A helical minibinder against a thioredoxin domain-containing protein

The surface covered by this binder was a patch of loops and adjoining helix on a thioredoxin domain-containing protein from Alphaproteobacteria. It combined two tryptophans with small polar residues, an aspartate and several basic side chains. All structures and outcomes described here were computed, and none has been tested experimentally.

The target sequence: MKRRDFLALTAAGIAVPSLSAAMPLAYKPGLVQEHLDAGETVFLDFKASWCSTCAAQDRVLQKLKAANPAYERVITFVDVDWDTYRKAQFTARLRIPRRSTLVVLKGDDEIGRLVAETREDRIRDLLDAALAAASA

The starting binder, 72 residues long: QPSEEDLREDMDMLRELVMAMQMGNLEQGIAVLREFERRGADEVLEAMIRAQLSPEEAREMREFIAELRRLA

Predicted starting complex, target first:
Amino acid sequence: MKRRDFLALTAAGIAVPSLSAAMPLAYKPGLVQEHLDAGETVFLDFKASWCSTCAAQDRVLQKLKAANPAYERVITFVDVDWDTYRKAQFTARLRIPRRSTLVVLKGDDEIGRLVAETREDRIRDLLDAALAAASA
Amino acid sequence: QPSEEDLREDMDMLRELVMAMQMGNLEQGIAVLREFERRGADEVLEAMIRAQLSPEEAREMREFIAELRRLA
Repeated sequence: MKRRDFLALTAAGIAVPSLSAAMPLAYKPGLVQEHLDAGETVFLDFKASWCSTCAAQDRVLQKLKAANPAYERVITFVDVDWDTYRKAQFTARLRIPRRSTLVVLKGDDEIGRLVAETREDRIRDLLDAALAAASA
Repeated sequence: QPSEEDLREDMDMLRELVMAMQMGNLEQGIAVLREFERRGADEVLEAMIRAQLSPEEAREMREFIAELRRLA
């Protein structure tokens, strides 16, 4: 049996849909701390379904993630529903001023944030900062 | 009693609904209406339409809302 055949069969048999989860995690109390404690870099998106600025940010995020798959491989993306959590202690401790706020956390540190920003180069800069933190 | 923050949120949501109407964005308009309903703020929405929009804009908005409710 040739090594190449064995490897091909193994690859096909373990195709876990790492689904690198093209979808962000949905925030719930405790979720972010669990991932931070695991050493992950977390990218938070405070958004509401009715928020057009949030929708514009999401379109830019989708475009940037498609252009650089490393973002989704090494950054943990978490959506925080604004309508549910706008008055939560988690949101208050981070001093989130409004929906359409993007925040990057690692360990006990905030790496960066953007408030109501939709420009692609600014959002890319935040993603790149998260990538650098996740790769350090 | 509504806080200043709650009133600001309601005004922001009205602004989003107006934008959805002007752009023909039915999906966004439905999302705004559902959130007004979830907050129990339908009467506030009607009061804001009457207070903040011209008579022509208010008529158009009410027609738009009726269309959105038929689709949702």

On the target, S49, W50 and C51 lay in a loop leading into a helix at S52 and T53. W82 and D83 were also helical, while R86, K87 and R99 sat in loops. The binder laid its first two helices across this patch. Each variant was made from the best design so far, the incumbent, and compared with it.

The first variant, M13R with E16V, was set against the starting design, and its predicted binding was far inferior. In the binder's first helix, M13 had rested against target W50, while E16 had touched target W50, C51 and S52 and hydrogen-bonded to both the backbone and side chain of S52. The variant could not be placed reliably. Valine cannot make those bonds, and arginine brings charge to a nonpolar contact, so either change could have been responsible.

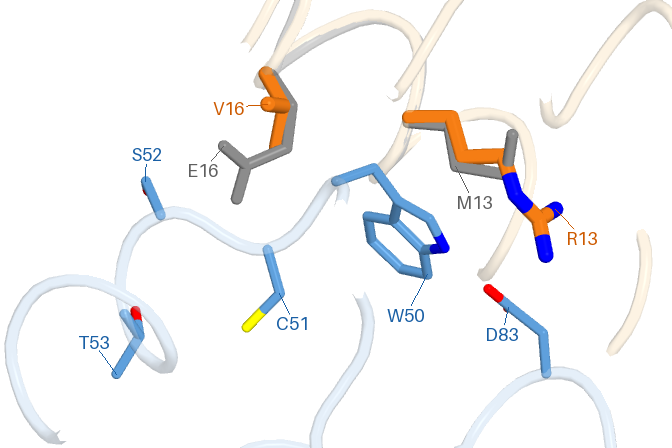
E16V and M13R laid onto the earlier pose, with old side chains gray, new ones orange, and target W50, C51, S52, T53 and D83 blue. Here and below, any dashes link polar atoms that lie close in one sampled model; the discussion ignores those that don't recur across predictions.

With D6Y and E35Y, predicted affinity fell steeply. Binder D6 had formed salt bridges with target R86 and K87, and E35, in the second helix, had lain against target W50 and D83. No dependable binding arrangement emerged. Losing the salt bridges was one plausible cost, and fitting a bulky ring at position 35 was another.

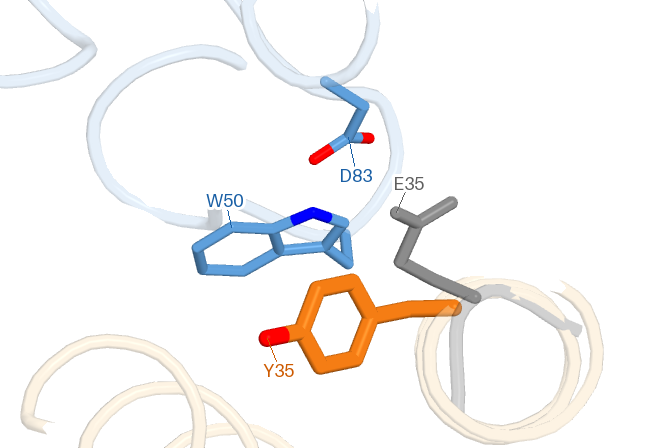
E35Y laid onto the earlier pose beside target W50 and D83.

The pair E5R and A31V badly impaired modelled binding. Binder E5 had no consistent partner, whereas A31 had nestled against target S49 and W50. With the variant's position uncertain, I can only infer that branched valine crowded that loop, or that the added arginine was unwelcome near a basic surface.

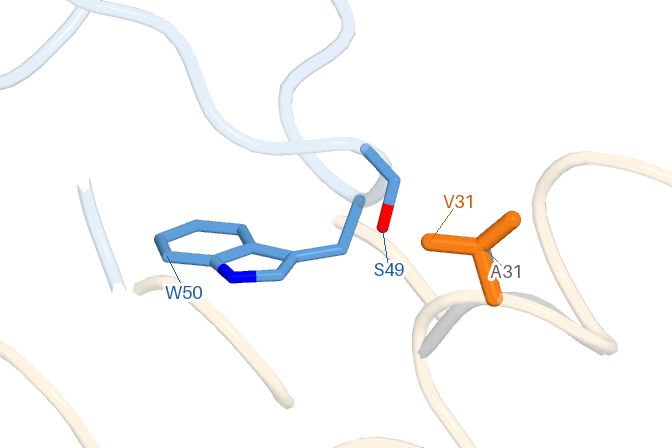
A31V laid onto the earlier pose beside target S49 and W50.

In the predictions, R38K with R39N appeared to compromise binding severely. Both second-helix arginines had engaged target D83, R38 through a hydrogen bond to its backbone and R39 through a salt bridge. The variant found no convincing fit. Asparagine would ease the repulsion between R39 and target R86 but forfeit the salt bridge, and lysine may not reproduce arginine's reach and bonding geometry.

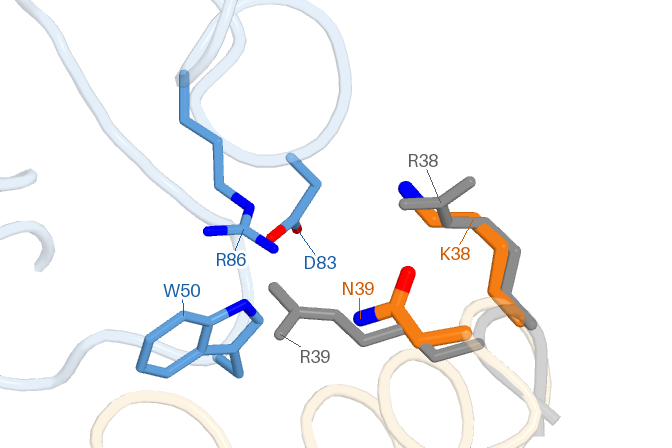
R39N and R38K on the earlier pose, with target W50, D83 and R86.

Compared with the incumbent, the variant carrying D12E and V18Q was predicted to bind less well. Binder E12 kept the contact and salt bridge that D12 had made with target R99, and position 18 had no lasting contact before or after. The contacts did not explain the decline.

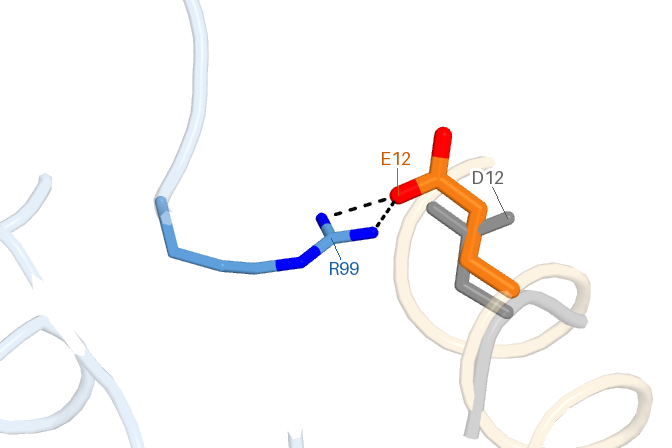
D12E beside target R99.

Computed affinity went up with L14F and L26V. Neither position, in the binder's first and second helices respectively, engaged the target consistently in either form. Resizing these hydrophobic side chains may have adjusted the binder's internal packing, although neither change could be credited alone. Both were carried forward in the new incumbent.

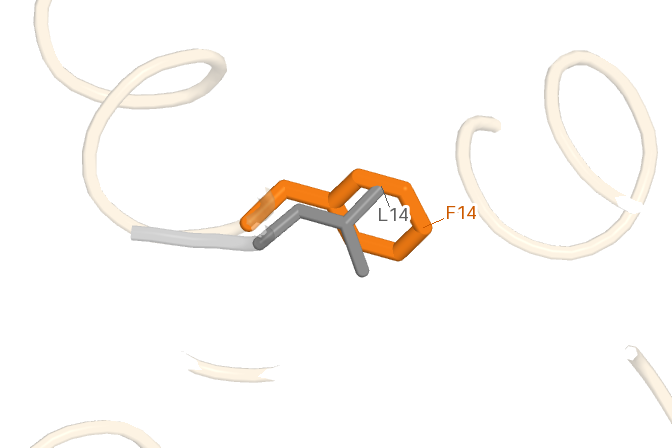
L14F, with no target residue close enough to be drawn.

E16I on its own greatly weakened predicted binding. The glutamate had lain against target W50 and C51 while hydrogen-bonding to S52, and with isoleucine the binder had no well-defined placement. This suggested that hydrophobic bulk could not replace a carboxylate able to accept bonds from the serine's backbone and hydroxyl.

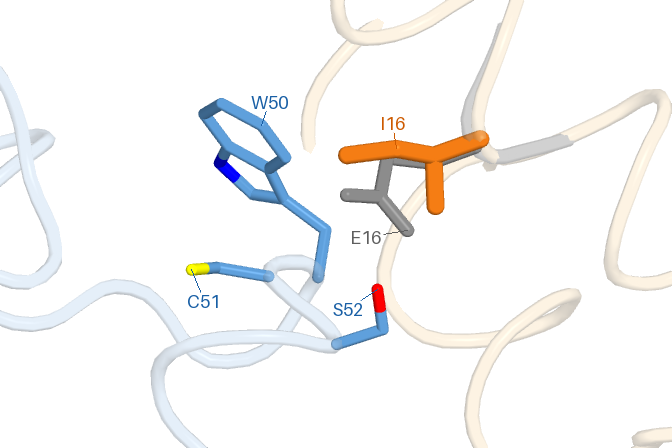
E16I on the earlier pose, with target W50, C51 and S52.

D12M with M13R appeared to undermine binding heavily in the calculations. The changes removed the charge that paired binder D12 with target R99 and replaced the flexible, nonpolar methionine against target W50. No trustworthy complex resulted. M13R had now featured in both this loss and an earlier one, but each time alongside another interface change, so its own share was unresolved.

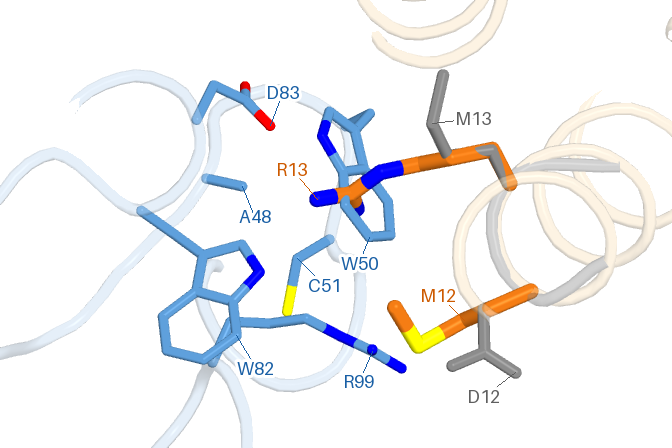
D12M and M13R on the earlier pose, with target residues including W50, W82, D83 and R99.

The variant with E5A and D10Y was weighed against the incumbent, and its predicted binding was superior. Binder E5 had only grazed target R86, and neither A5 nor Y10 made a persistent contact. The differences lay elsewhere: binder E9 gained contact with target W50, stopped leaning on target R86 and was no longer close to the like charge of target D83, while binder R39 came to rest against R86. The two first-helix changes may have let the interface settle more comfortably, and both were kept.

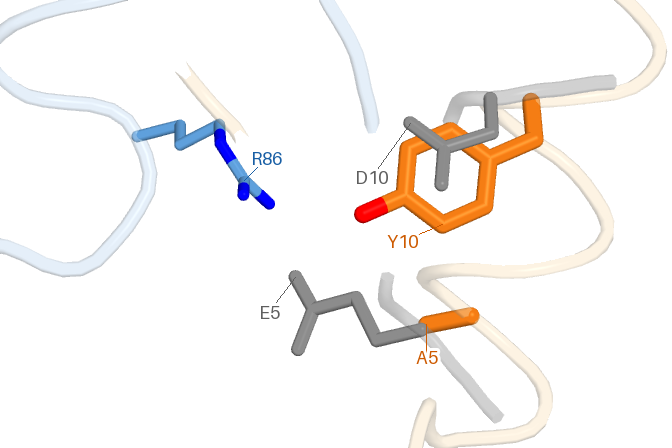
E5A and D10Y with target R86.

Predicted affinity rose with F36M. Neither side chain at this second-helix position made regular contact with the target, and the only interface difference was the loss of a salt bridge between binder E9 and target R86, which hardly explained a gain. Perhaps the more flexible methionine let the helices sit better behind the binding face. F36M joined the incumbent.

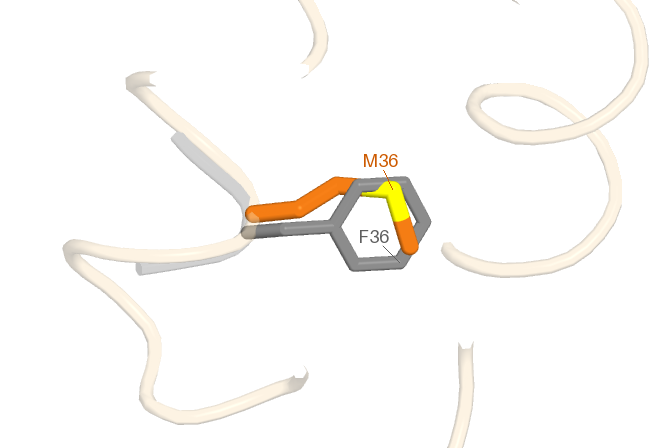
F36M, with no target residue near enough to be drawn.

E9W sharply reduced modelled binding. By then binder E9 touched target W50 and W82, hydrogen-bonded to W82 and formed a salt bridge with target R99. The variant's placement was unreliable. An aromatic ring might seem a natural partner for two tryptophans, but the site probably depended on a carboxylate that could serve both a hydrogen-bond donor and an arginine.

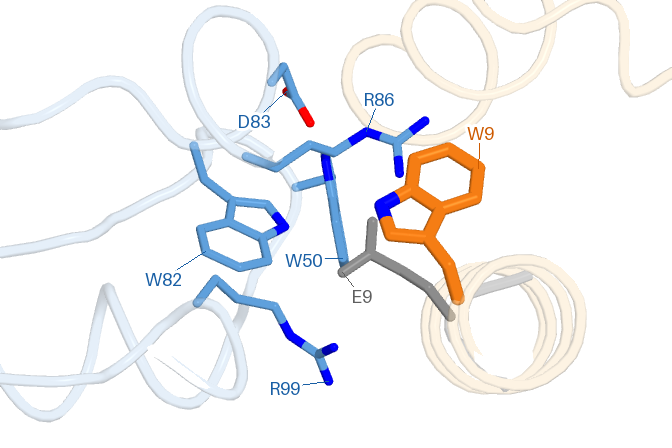
E9W on the earlier pose, with target W50, W82, D83, R86 and R99.

By the calculations, E35R appeared to damage binding greatly. Binder E35 had rested against target W50 and D83, close to the aspartate's negative charge. Reversing the charge might have made a salt bridge, yet no credible arrangement was found. Arginine may have been too large here, or poorly tolerated beside the binder's own R38 and R39.

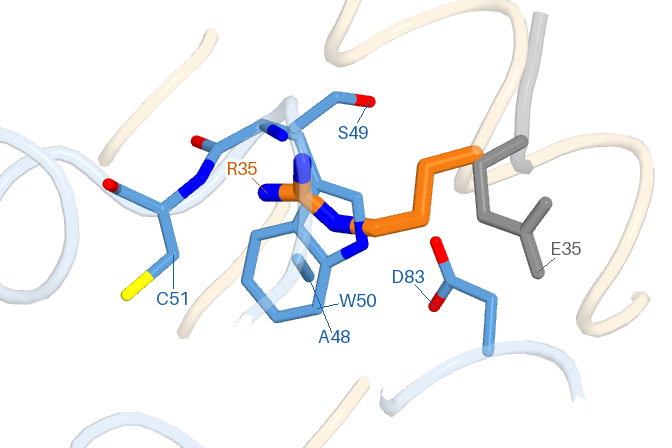
E35R on the earlier pose, with target A48, S49, W50, C51 and D83.

Set beside the incumbent, E9L with R38K was far inferior in predicted binding. Leucine could make neither the hydrogen bond to target W82 nor the salt bridge to target R99, and lysine put the bond to the backbone of target D83 at risk. The binder's position was left unresolved. The result fitted a need for glutamate at position 9, although R38K may have contributed.

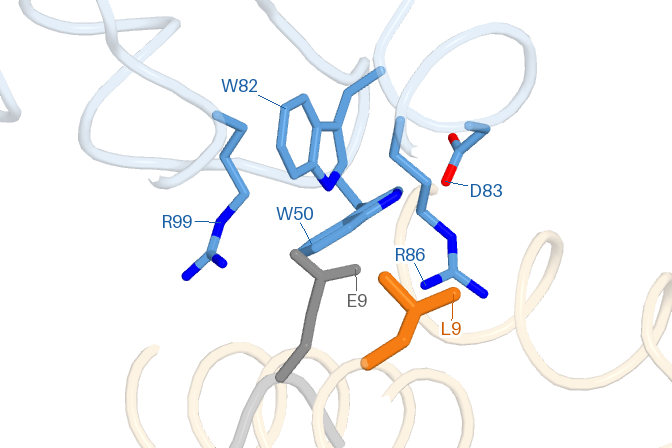
E9L with target W50, W82, D83, R86 and R99.

Expected affinity stayed about the same with V26I and V32L. Binder position 26 still had no regular partner, and L32 lay against target W50 as valine had, while binder E16 lost its contact with target C51. The larger side chains brought no net advantage and were not kept.

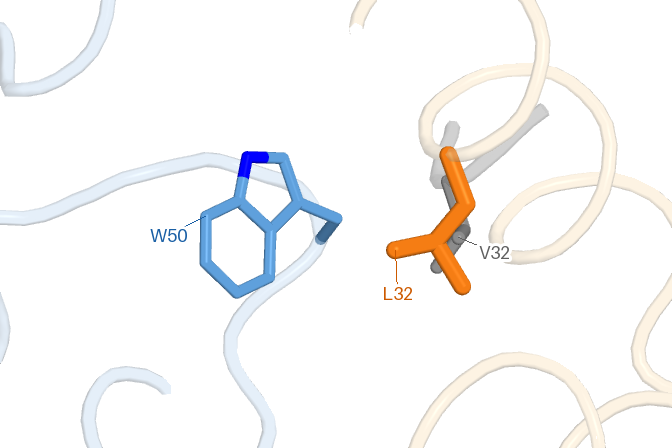
V32L beside target W50.

A5D with A41L left modelled binding essentially unmoved. Neither position 5 nor position 41, in the binder's third helix, held a target contact before or after. Binder E9 again came near the like charge of target D83, with no evident net cost. The incumbent stood.

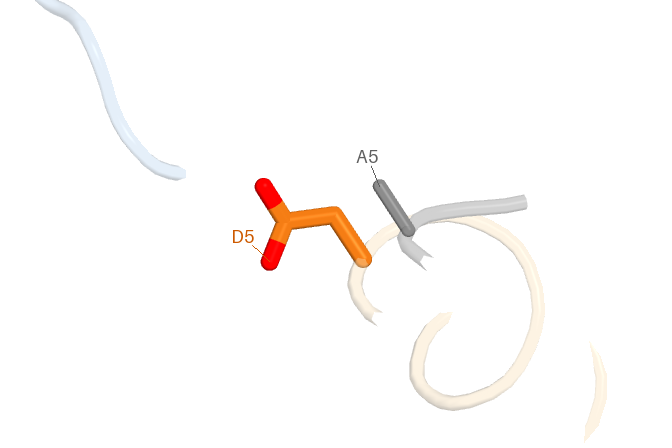
A5D, with no target residue close enough to be drawn.

Combining V32L and A41L appeared to compromise predicted binding severely. Binder L32 still met target W50 and L41 still had no stable partner, so the contacts offered no explanation. Each change had been tolerated in a different pairing, which suggested that their effects depended on the surrounding sequence, perhaps through packing within the binder.

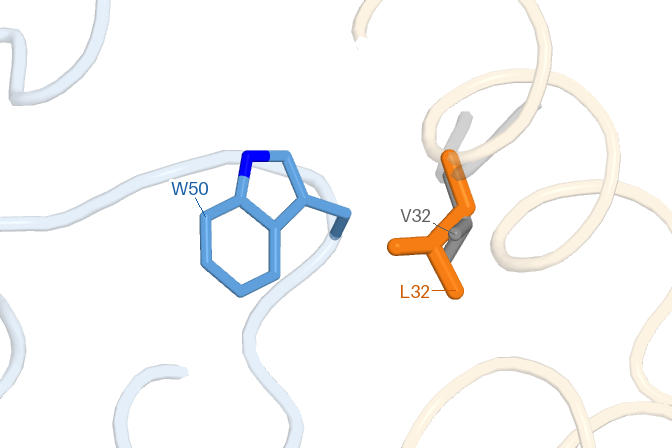
V32L with target W50.

Predicted affinity dropped a long way with E16R. The glutamate had fitted against target W50, C51 and S52, and the arginine variant could not be positioned with any certainty. Arginine is longer, and its side chain donates hydrogen bonds where glutamate accepts them, so it probably could not satisfy S52 in the same way.

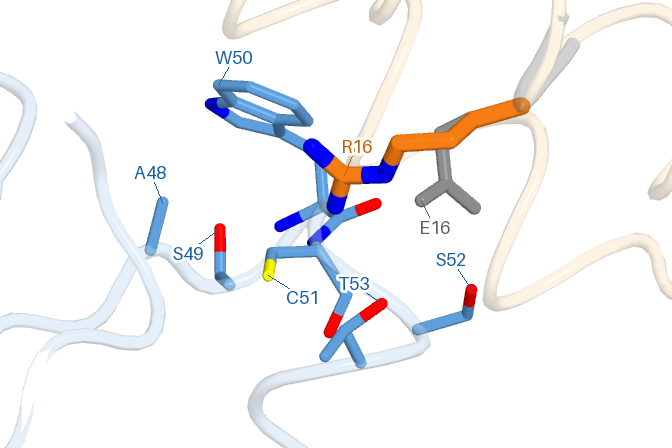
E16R on the earlier pose, with target residues including W50, C51, S52 and T53.

D6Y with E16H strongly impaired computed binding. Tyrosine removed the charge that had paired with target R86 and K87, histidine replaced the carboxylate at target S52, and no reliable fit emerged. The effects could not be separated, but every variant that replaced binder E16 had fared far worse than its incumbent.

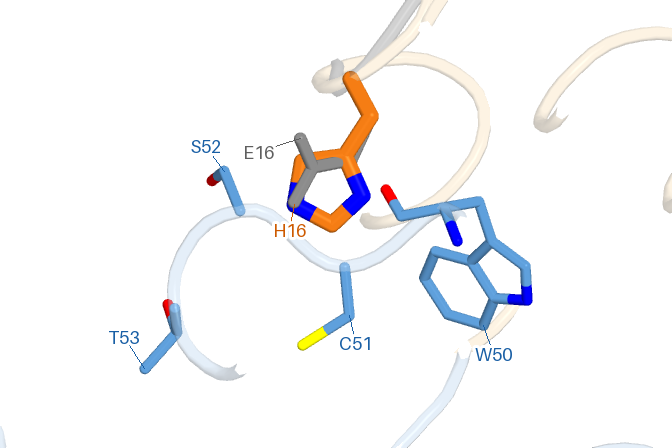
E16H on the earlier pose, with target W50, C51, S52 and T53.

The best design overall carried E5A, D10Y, L14F, L26V and F36M, and it was predicted to bind far better than the start, with a confidently modelled interface.

Its sequence: QPSEADLREYMDMFRELVMAMQMGNVEQGIAVLREMERRGADEVLEAMIRAQLSPEEAREMREFIAELRRLA

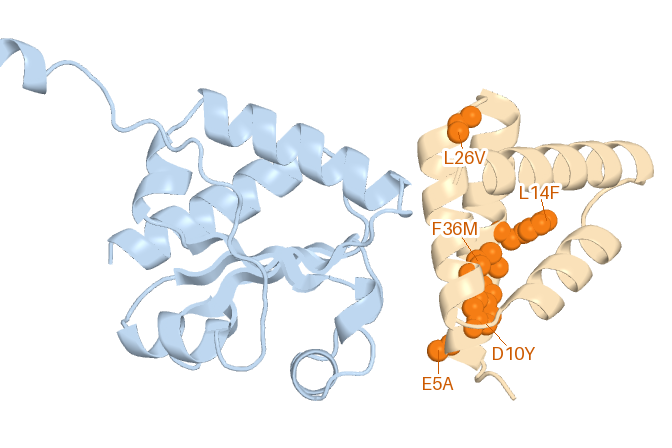
The final complex, with the target pale blue, the binder pale orange and side chains that differ from the start as orange spheres.

For this target, the predictions favored a binder that surrounds target W50 with close-fitting side chains and anchors that contact with polar bonds. Binder M13, A31 and V32 supplied the nonpolar surface, with E35 alongside. The clearest preferences were for glutamate at binder position 16, bonding to target S52, and at position 9, linking target W82 and R99. Evidence from paired changes also supported aspartate at position 6 for target R86 and K87, aspartate at 12 for target R99, and arginines at 38 and 39 for target D83.

The predictions argued against trading those acidic anchors for hydrophobic or basic residues, reversing binder E35 merely because it lies near an aspartate, or combining leucines at positions 32 and 41. They favored keeping the contact residues and adjusting the positions around and behind them, since every gain came from changes whose new side chains made no sustained contact with the target.